# An antibody Fv against a Dabb family protein

The target is a Dabb family protein from Bacteroidota, possibly just one domain of it.

Target sequence: MPSEQLPATKKSTDMKEPFVHAVYFWLKEPENLEARKKFEASIKAFIQQSAYVRSSHIGTPAPTSRPVIDSSYSYSLVVTFDSKEDQDKYQEEPVHLKFIEECKELWEKVVVYDSIVLGNEK

Starting heavy and light chains, each numbered sequentially: VH: QVQLQQSGAEVKKPGESLKISCKGSGYSFSYSWLGWVRQMPGKGLEWMGIIYPALGKARYSPSFQGQVTISADKSISTAYMQWSSLKASDTAMYYCAREHLPPSSTGGYSYFHALDIWGQGTMVTVSS VL: DIQMTQSPSTLSASVGDRVTITCRASQSIRSHLAWYQQKPGKAPKLLIYQASSLESGVPSRFSGSESGTEFTLTISSLQPDDFATYYCQQSYSSPYTFGQGTKLEIK

Structure prediction before any mutation:
């Protein structure tokens, strides 16, 4: 019987980064095109310039309609980090602070979900 | 406990400069917006402006734009209001106050500029 | 700029009375309204945020409501400690303007 080998290379469907930062934004005036353009320009510039973001997804509610789907938000941001420490540094980045300063008056509500991959809790 | 401690009362003459301070403790000073409110003797409250200390960026009410300078030194958790040349009409009580960021009833946080913690005020008297 | 008009300017009432103070916005501000209490020589104190949410430590006899652009602060049974000046403030759009105030006096 061969000796137990190291685990095979993990399938490619898993995220590589252990830390996920998911944010959902509700705008005060979700139908205001000028507000939406300002928000989109600001968040794209911020994420593009961040030194710590590894992967990103900026989106709007998908066209899905099951009762368990909450599609009431205006925008979603999902970003990944190598660690909680990198997320903490991301929070202090000048580009992040600028994004908050530019867009805070546009927001009605913000919800944040931070998560760590199972088995890598700090 | 969360506190805002303002500098003491000032008695000045027209044309003099002045810088008053507001020191925050017990909370994250750099990442909380801080507002300034004027109250002239016997009058109501007037919103003057707000600062985000982490960025050092201030926004002003149009009525006060160019009249005062709002600034912050986040290394010592202190915000300032400055006049380069005081006028008799600057006689008032000046408050600093922290933005309230309460949980939303539907989850997350509601973003608005209500002021939950106030300094004790700095009385500025400018007399000829 | 959004104007906030309070009424009445002065209100006389007795301990135990139910009182209401009204604040009207010049345009829709949704629920972005706060109420403050100020006693002579003291800093203002936040009572109500987001039109109807009671700030921690504020007695339950205080309540806020809204209808369109009209906002109401109610004190259900007036106590001696409640004689003060009351201000509303909108936080929907900068500048975040205050109402002119309502002075609540003992009758």

All structures here are computational predictions, and every outcome is calculated from their interfaces rather than measured.

## Trial 1: heavy Lys57 to Tyr, Gly107 to Trp and Tyr109 to Phe

Heavy Lys57, in CDR-H2, rests against target Glu101. In CDR-H3, Gly107 grazes target Lys109 and Val111, while Tyr109 pairs backbone to backbone with target Val110. Making these Tyr, Trp and Phe, respectively, is predicted to diminish binding.

The variant cannot be placed reliably, so its contacts are unknown. A bulky Trp may not suit a loop position held by flexible glycine, but the three substitutions cannot be separated.

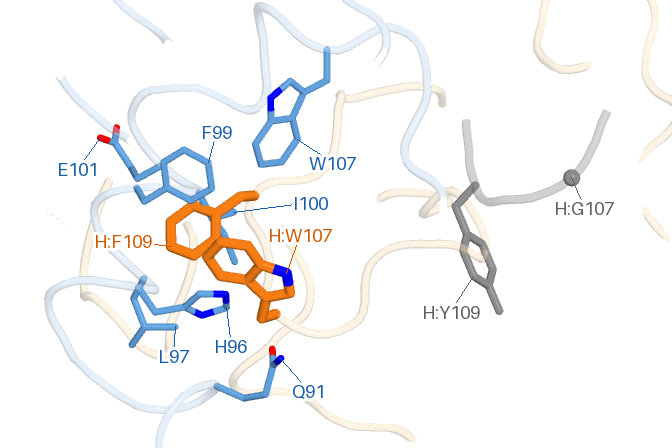
Heavy Tyr109 to Phe and Gly107 to Trp, overlaid on the earlier design's pose near target Leu97, Ile100, Glu101 and Trp107, with old side chains gray, new ones orange and target residues blue. Here and below, any dashes link polar atoms that lie close in one sampled model; the description keeps to bonds found in a majority of the models.

## Trial 2: heavy Thr106 to Leu, Tyr109 to Val and Ser110 to Lys

These CDR-H3 residues run along a target strand. Heavy Thr106 hydrogen-bonds to target Lys109, Tyr109 bonds to the backbone of Val110, and Ser110 brushes Glu108. With Leu, Val and Lys in their places, the variant scores below the starting design.

Again the binding arrangement is uncertain. Losing the Thr hydroxyl and the aromatic ring together could unsettle the loop's fit.

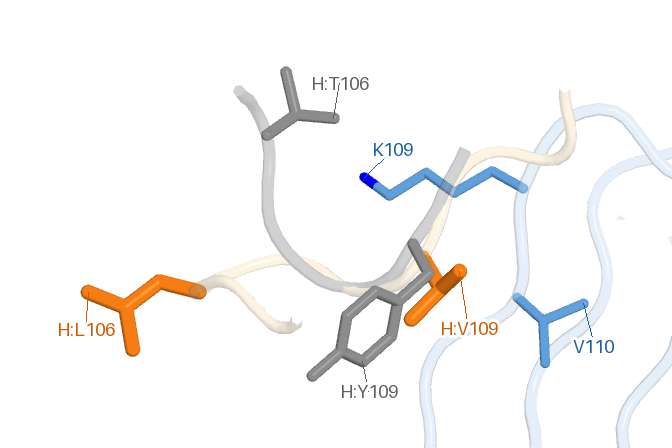
Heavy Tyr109 to Val and Thr106 to Leu, with target Lys109 and Val110.

## Trial 3: heavy Trp33 to Phe

Heavy Trp33, in CDR-H1, lies against Glu101 and Lys104 on a target helix. With Phe here, predicted affinity increases, and this becomes the working design.

Phe33 keeps those contacts and also reaches target Ile100. Heavy Tyr52 gains contact with Glu101, although heavy Arg59 loses its salt bridge to Glu105. The smaller ring probably lets the heavy chain settle more snugly against the helix, including its hydrophobic Ile100.

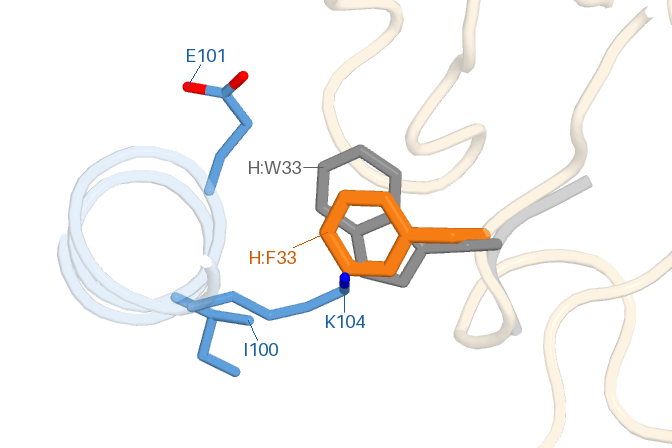
Heavy Trp33 to Phe, with target Ile100, Glu101 and Lys104.

## Trial 4: heavy Ser30 to Ala and light Arg30 to Lys

Heavy Ser30, in CDR-H1, has no consistent contact with the target. Light Arg30, in CDR-L1, hydrogen-bonds to the backbone of Lys28 in a target loop. The Ala and Lys variant ranks higher, and both substitutions join the working design.

Ala30 stays off the interface, and Lys30 makes the same bond as Arg. Heavy Arg59 no longer sits near the like charge of target Lys38, while heavy Leu55 loses contact with Lys98. Reduced repulsion might help, but the contacts offer no clear explanation.

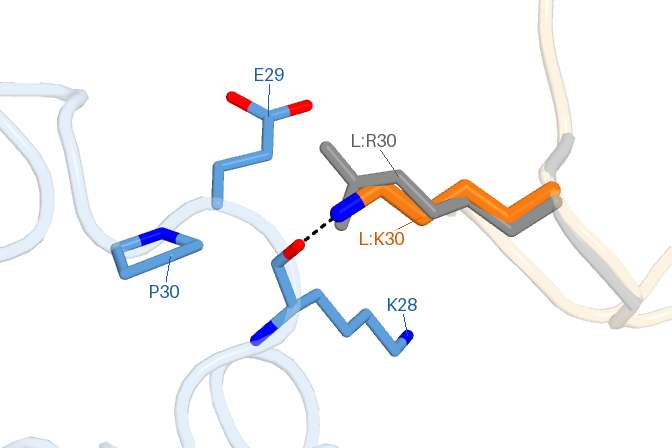
Light Arg30 to Lys, with target Lys28, Glu29 and Pro30.

## Trial 5: heavy Lys57 to Ile, heavy His113 to Asp and light Tyr92 to Arg

Heavy Lys57 meets target Glu101, and heavy His113, in CDR-H3, touches and hydrogen-bonds to Lys104. Light Tyr92, in CDR-L3, lies across target Lys28 and Glu29 and hydrogen-bonds to both. Substituting Ile, Asp and Arg is predicted to make binding far worse.

No dependable pose emerges. Asp might seem a natural partner for Lys104, and Arg for Glu29, but any such pairing apparently cannot offset altering contacts on both the helix and the loop.

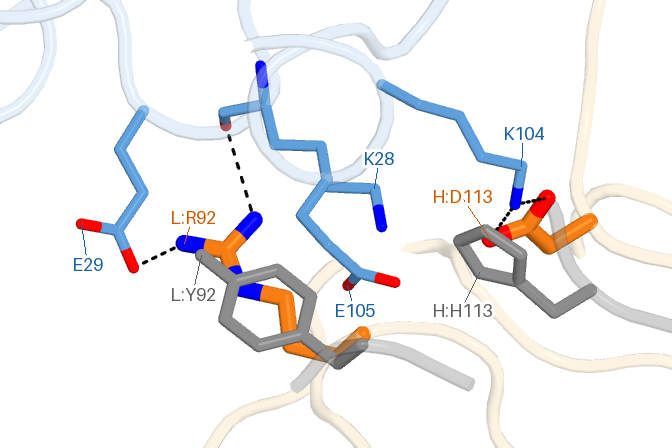
Light Tyr92 to Arg and heavy His113 to Asp, with target Lys28, Glu29, Lys104 and Glu105.

## Trial 6: heavy Lys57 to Ser and light Tyr96 to Gly

Heavy Lys57, against target Glu101, becomes Ser, and light Tyr96, a CDR-L3 residue skimming Glu105, becomes Gly. Predicted affinity decreases.

Ser57 hydrogen-bonds to Glu101, and Gly96 makes no lasting contact. Heavy Arg59 gives up its bonds to Glu101 for a salt bridge with Glu105, light Ser94 loses its backbone bond to Glu105, and heavy Leu55 regains Lys98. The new bonds may be a poor trade for the old, or removing the Tyr ring may leave neighbouring loops unsupported.

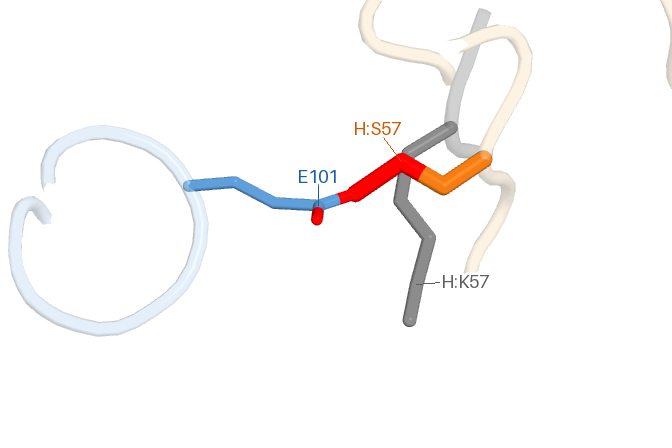
Heavy Lys57 to Ser, with target Glu101.

## Trial 7: heavy Tyr109 to Phe, light Lys30 to Arg and light Tyr96 to Arg

Heavy Tyr109 and light Lys30 bond to the target backbone at Val110 and Lys28, respectively, and light Tyr96 just reaches Glu105. The variant with Phe at the first position and Arg at the other two ranks lower than the working design.

Both of those bonds survive. Arg96 forms a salt bridge with Glu105 but also approaches positively charged Lys104, which loses its hydrogen bond to heavy His113. Heavy Arg59 loses its bond to the Glu101 backbone, and light Tyr92 its packing against Glu29. Where opposite charges adjoin on the target, attraction to one may be offset by repulsion from the other.

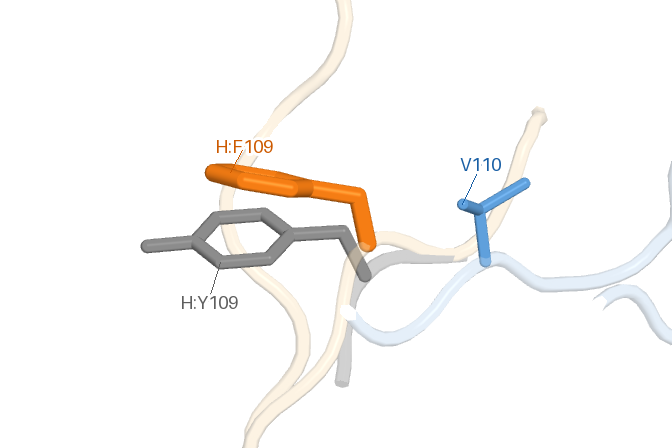
Heavy Tyr109 to Phe, with target Val110.

## Trial 8: light Tyr92 to Glu

Light Tyr92 covers target Lys28 and Glu29 and hydrogen-bonds to each. With Glu as the only substitution, the design is predicted to bind far worse.

Its position on the target becomes uncertain. Glu lacks the broad ring that rests on this loop, and its charge may repel Glu29. Loss of the ring could also have contributed to the result with Arg in trial 5.

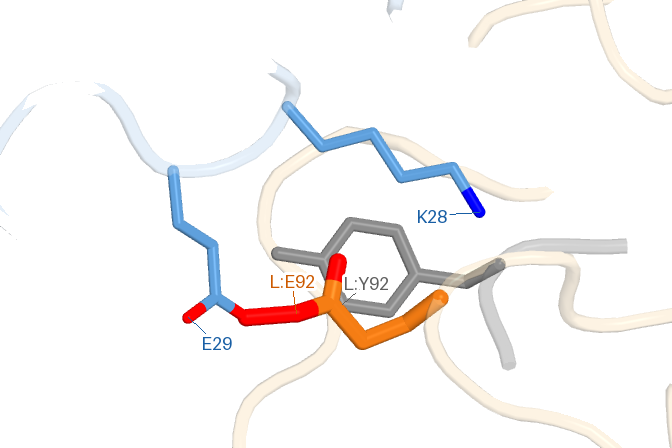
Light Tyr92 to Glu, with target Lys28 and Glu29.

## Trial 9: heavy Tyr109 to Phe, heavy Phe112 to Thr and light Ser91 to Val

Heavy Tyr109 and light Ser91, in CDR-L3, use their backbones to bond to target Val110 and Lys28, respectively. Heavy Phe112, in CDR-H3, has no regular target contact. Together, Phe109, Thr112 and Val91 are predicted to boost binding greatly, and all three are carried forward.

The backbone bonds persist, and Thr112 stays clear of the target. Heavy Leu55 regains Lys98, and heavy Glu99 now nestles against Lys104. However, heavy Arg59 nears Lys38 again, and hydrogen bonds are lost from Arg59 to the Glu101 backbone, heavy His113 to Lys104, and light His32 to Glu108. The gain may come from how the loops sit together, though no single substitution can be credited. Phe109 also appeared in trials 1 and 7, so a combination's result is no verdict on each member.

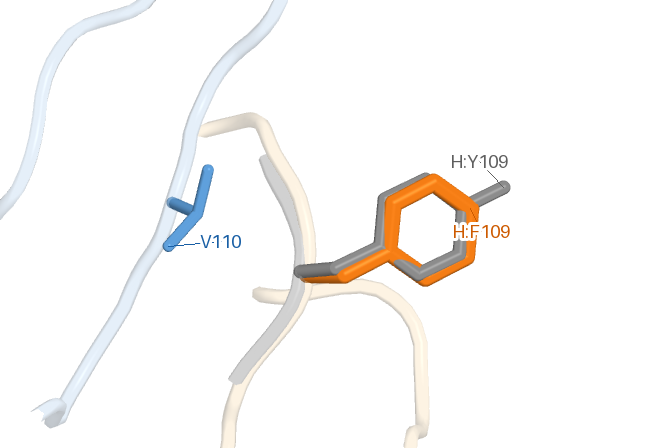
Heavy Tyr109 to Phe, with target Val110.

## Trial 10: heavy Arg59 to Ile

Heavy Arg59, in CDR-H2, forms a salt bridge with target Glu101 while sitting near the like charge of Lys38. The Ile variant scores far below the working design.

Ile59 does not engage the target. Packing also disappears between heavy Phe33 and Glu101, and between heavy Glu99 and Lys104. The salt bridge probably anchors this region and is worth more than any repulsion from Lys38 costs.

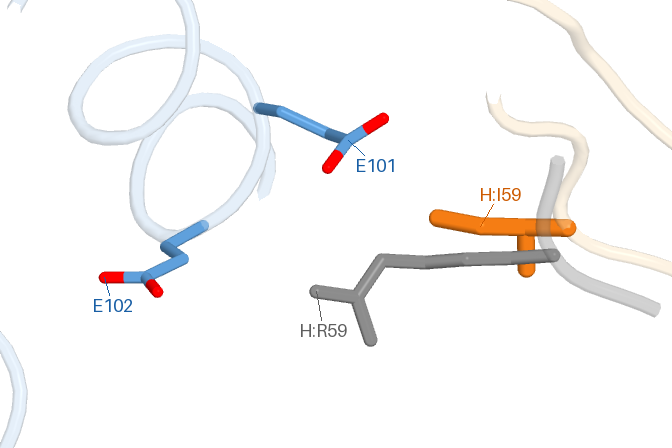
Heavy Arg59 to Ile, with target Glu101 and Glu102.

## Trial 11: heavy Ile50 to Thr and light Ser94 to Met

Heavy Ile50, in CDR-H2, and light Ser94, in CDR-L3, only graze target Lys104 and Glu105, respectively. Changing them to Thr and Met sharply decreases predicted affinity.

Thr50 loses touch with the target, while the Met94 backbone bonds to Glu105. Light His32 and Gln50 gain hydrogen bonds to Glu108, but packing is lost from heavy Leu55 to Lys98, Glu99 to Lys104, and His113 to Lys28. Even lightly contacting residues may help position their neighbours.

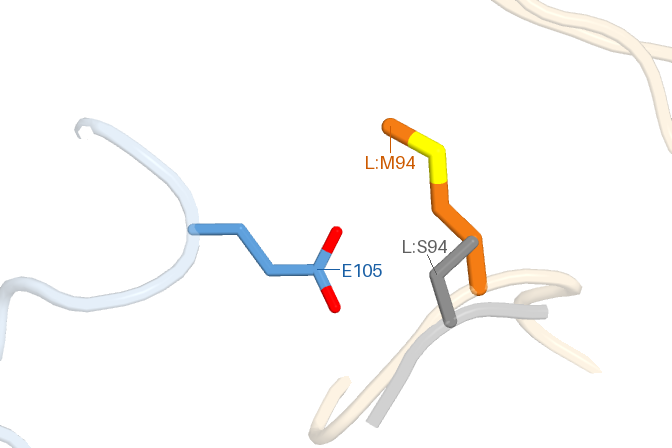
Light Ser94 to Met, with target Glu105.

## Trial 12: heavy Tyr31 to Val, light Val91 to Thr and light Tyr96 to Phe

Heavy Tyr31, in CDR-H1, leans on target Leu97. Light Val91 bonds through its backbone to Lys28, and light Tyr96 brushes Lys28 and Glu105. With Val, Thr and Phe, respectively, the design ranks lower.

Val31 scarcely reaches Leu97, and Thr91 loses the bond to Lys28. Phe96 sits against Glu105, which gains hydrogen bonds from light Ser94. In heavy CDR-H3, Glu99 and His113 lose packing, and Thr106 loses its backbone bond to Lys109. These scattered losses plausibly outweigh the gains at Glu105.

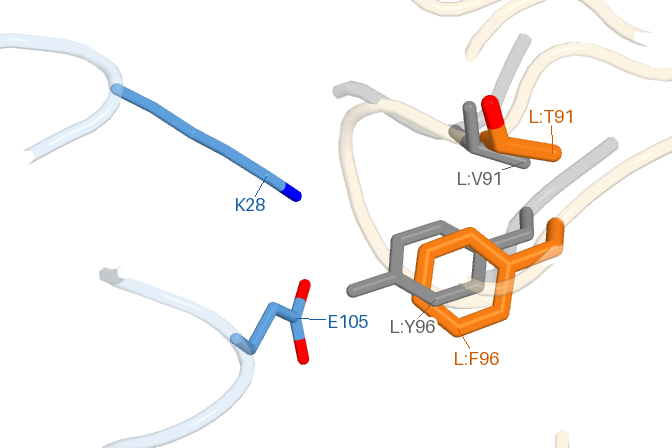
Light Tyr96 to Phe and Val91 to Thr, with target Lys28 and Glu105.

## Trial 13: heavy Leu55 to Tyr, Ser104 to Trp and Thr106 to Tyr

Heavy Leu55, in CDR-H2, covers target Leu97, Lys98 and Glu101. In CDR-H3, Ser104 touches target Lys109, and Thr106 hydrogen-bonds to it. Replacing them with Tyr, Trp and Tyr leaves predicted binding about the same, so the working design stays.

Tyr55 contacts the same residues as Leu. Trp104 spreads over target Trp26, Lys109 and Val111, but Tyr106 makes no stable contact. The added packing may roughly cancel the lost hydrogen bonds.

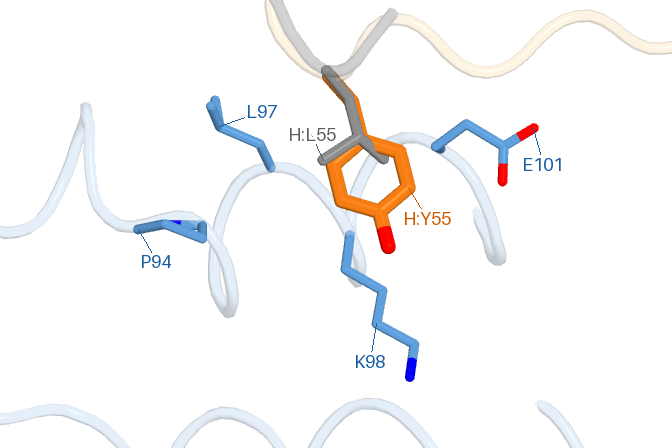
Heavy Leu55 to Tyr, with target Pro94, Leu97, Lys98 and Glu101.

## Trial 14: heavy Phe109 to Asn

Heavy Phe109 pairs with target Val110 through their backbones. With Asn here, the design is predicted to bind worse and is set aside.

The pairing remains, heavy Tyr111 gains contact with Lys109, and light His32 and Gln50 bond to Glu108. Yet heavy Glu99 loses packing against Lys104, and heavy His113 loses both Lys28 and its bond to the Trp107 backbone. The ring may therefore help shape CDR-H3, even though the direct bond comes from the backbone.

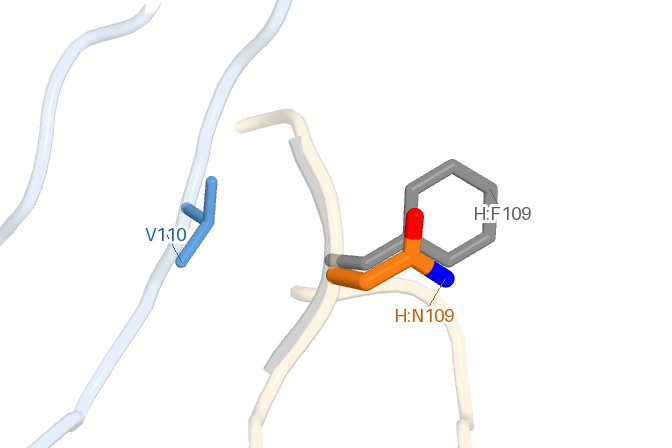
Heavy Phe109 to Asn, with target Val110.

## The final design

The best design is the one from trial 9, which ranks far above the start and has a confidently predicted interface. It carries heavy Ser30 to Ala, Trp33 to Phe, Tyr109 to Phe and Phe112 to Thr, plus light Arg30 to Lys and Ser91 to Val.

Final sequences: VH: QVQLQQSGAEVKKPGESLKISCKGSGYSFAYSFLGWVRQMPGKGLEWMGIIYPALGKARYSPSFQGQVTISADKSISTAYMQWSSLKASDTAMYYCAREHLPPSSTGGFSYTHALDIWGQGTMVTVSS VL: DIQMTQSPSTLSASVGDRVTITCRASQSIKSHLAWYQQKPGKAPKLLIYQASSLESGVPSRFSGSESGTEFTLTISSLQPDDFATYYCQQVYSSPYTFGQGTKLEIK

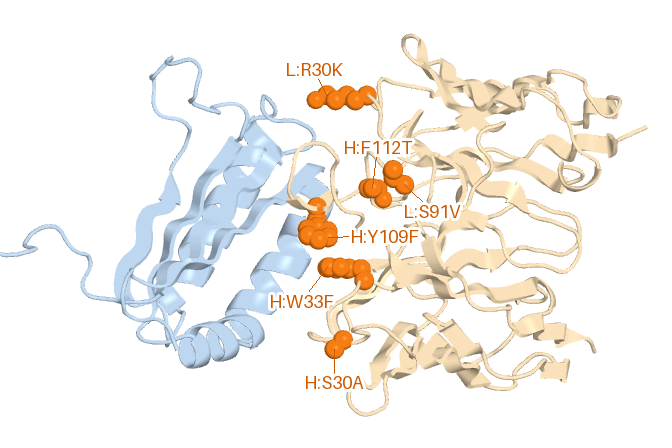
The whole final complex, with the target pale blue, the binder pale orange and side chains that differ from the start as orange spheres.

## What this target wants from a binder

On the target helix from Leu97 to Glu105, the predictions favor aromatic and hydrophobic cover supported by salt bridges. Phe is preferred to Trp at heavy 33, alongside heavy Tyr31, Tyr52 and Leu55. Heavy Arg59 supplies a positive charge for target Glu101, and heavy Glu99 a negative one for Lys104.

Along the target strand from Glu108 to Val111, they favor backbone pairing through heavy 109 and 111, with an aromatic ring at 109 and hydrogen bonds from heavy Thr106. At the target's Lys28 and Glu29 loop, they favor light Tyr92, accompanied by Lys30 and Val91.

The clearest things to avoid are Glu at light 92, Ile at heavy 59 and Asn at heavy 109. Substitutions at heavy 57 and light 96, and the pair at heavy 50 and light 94, also warrant caution, though they were tested only in combinations. Extra hydrogen bonds to target Glu105 or Glu108 are not predicted to pay off when they come at the expense of existing packing.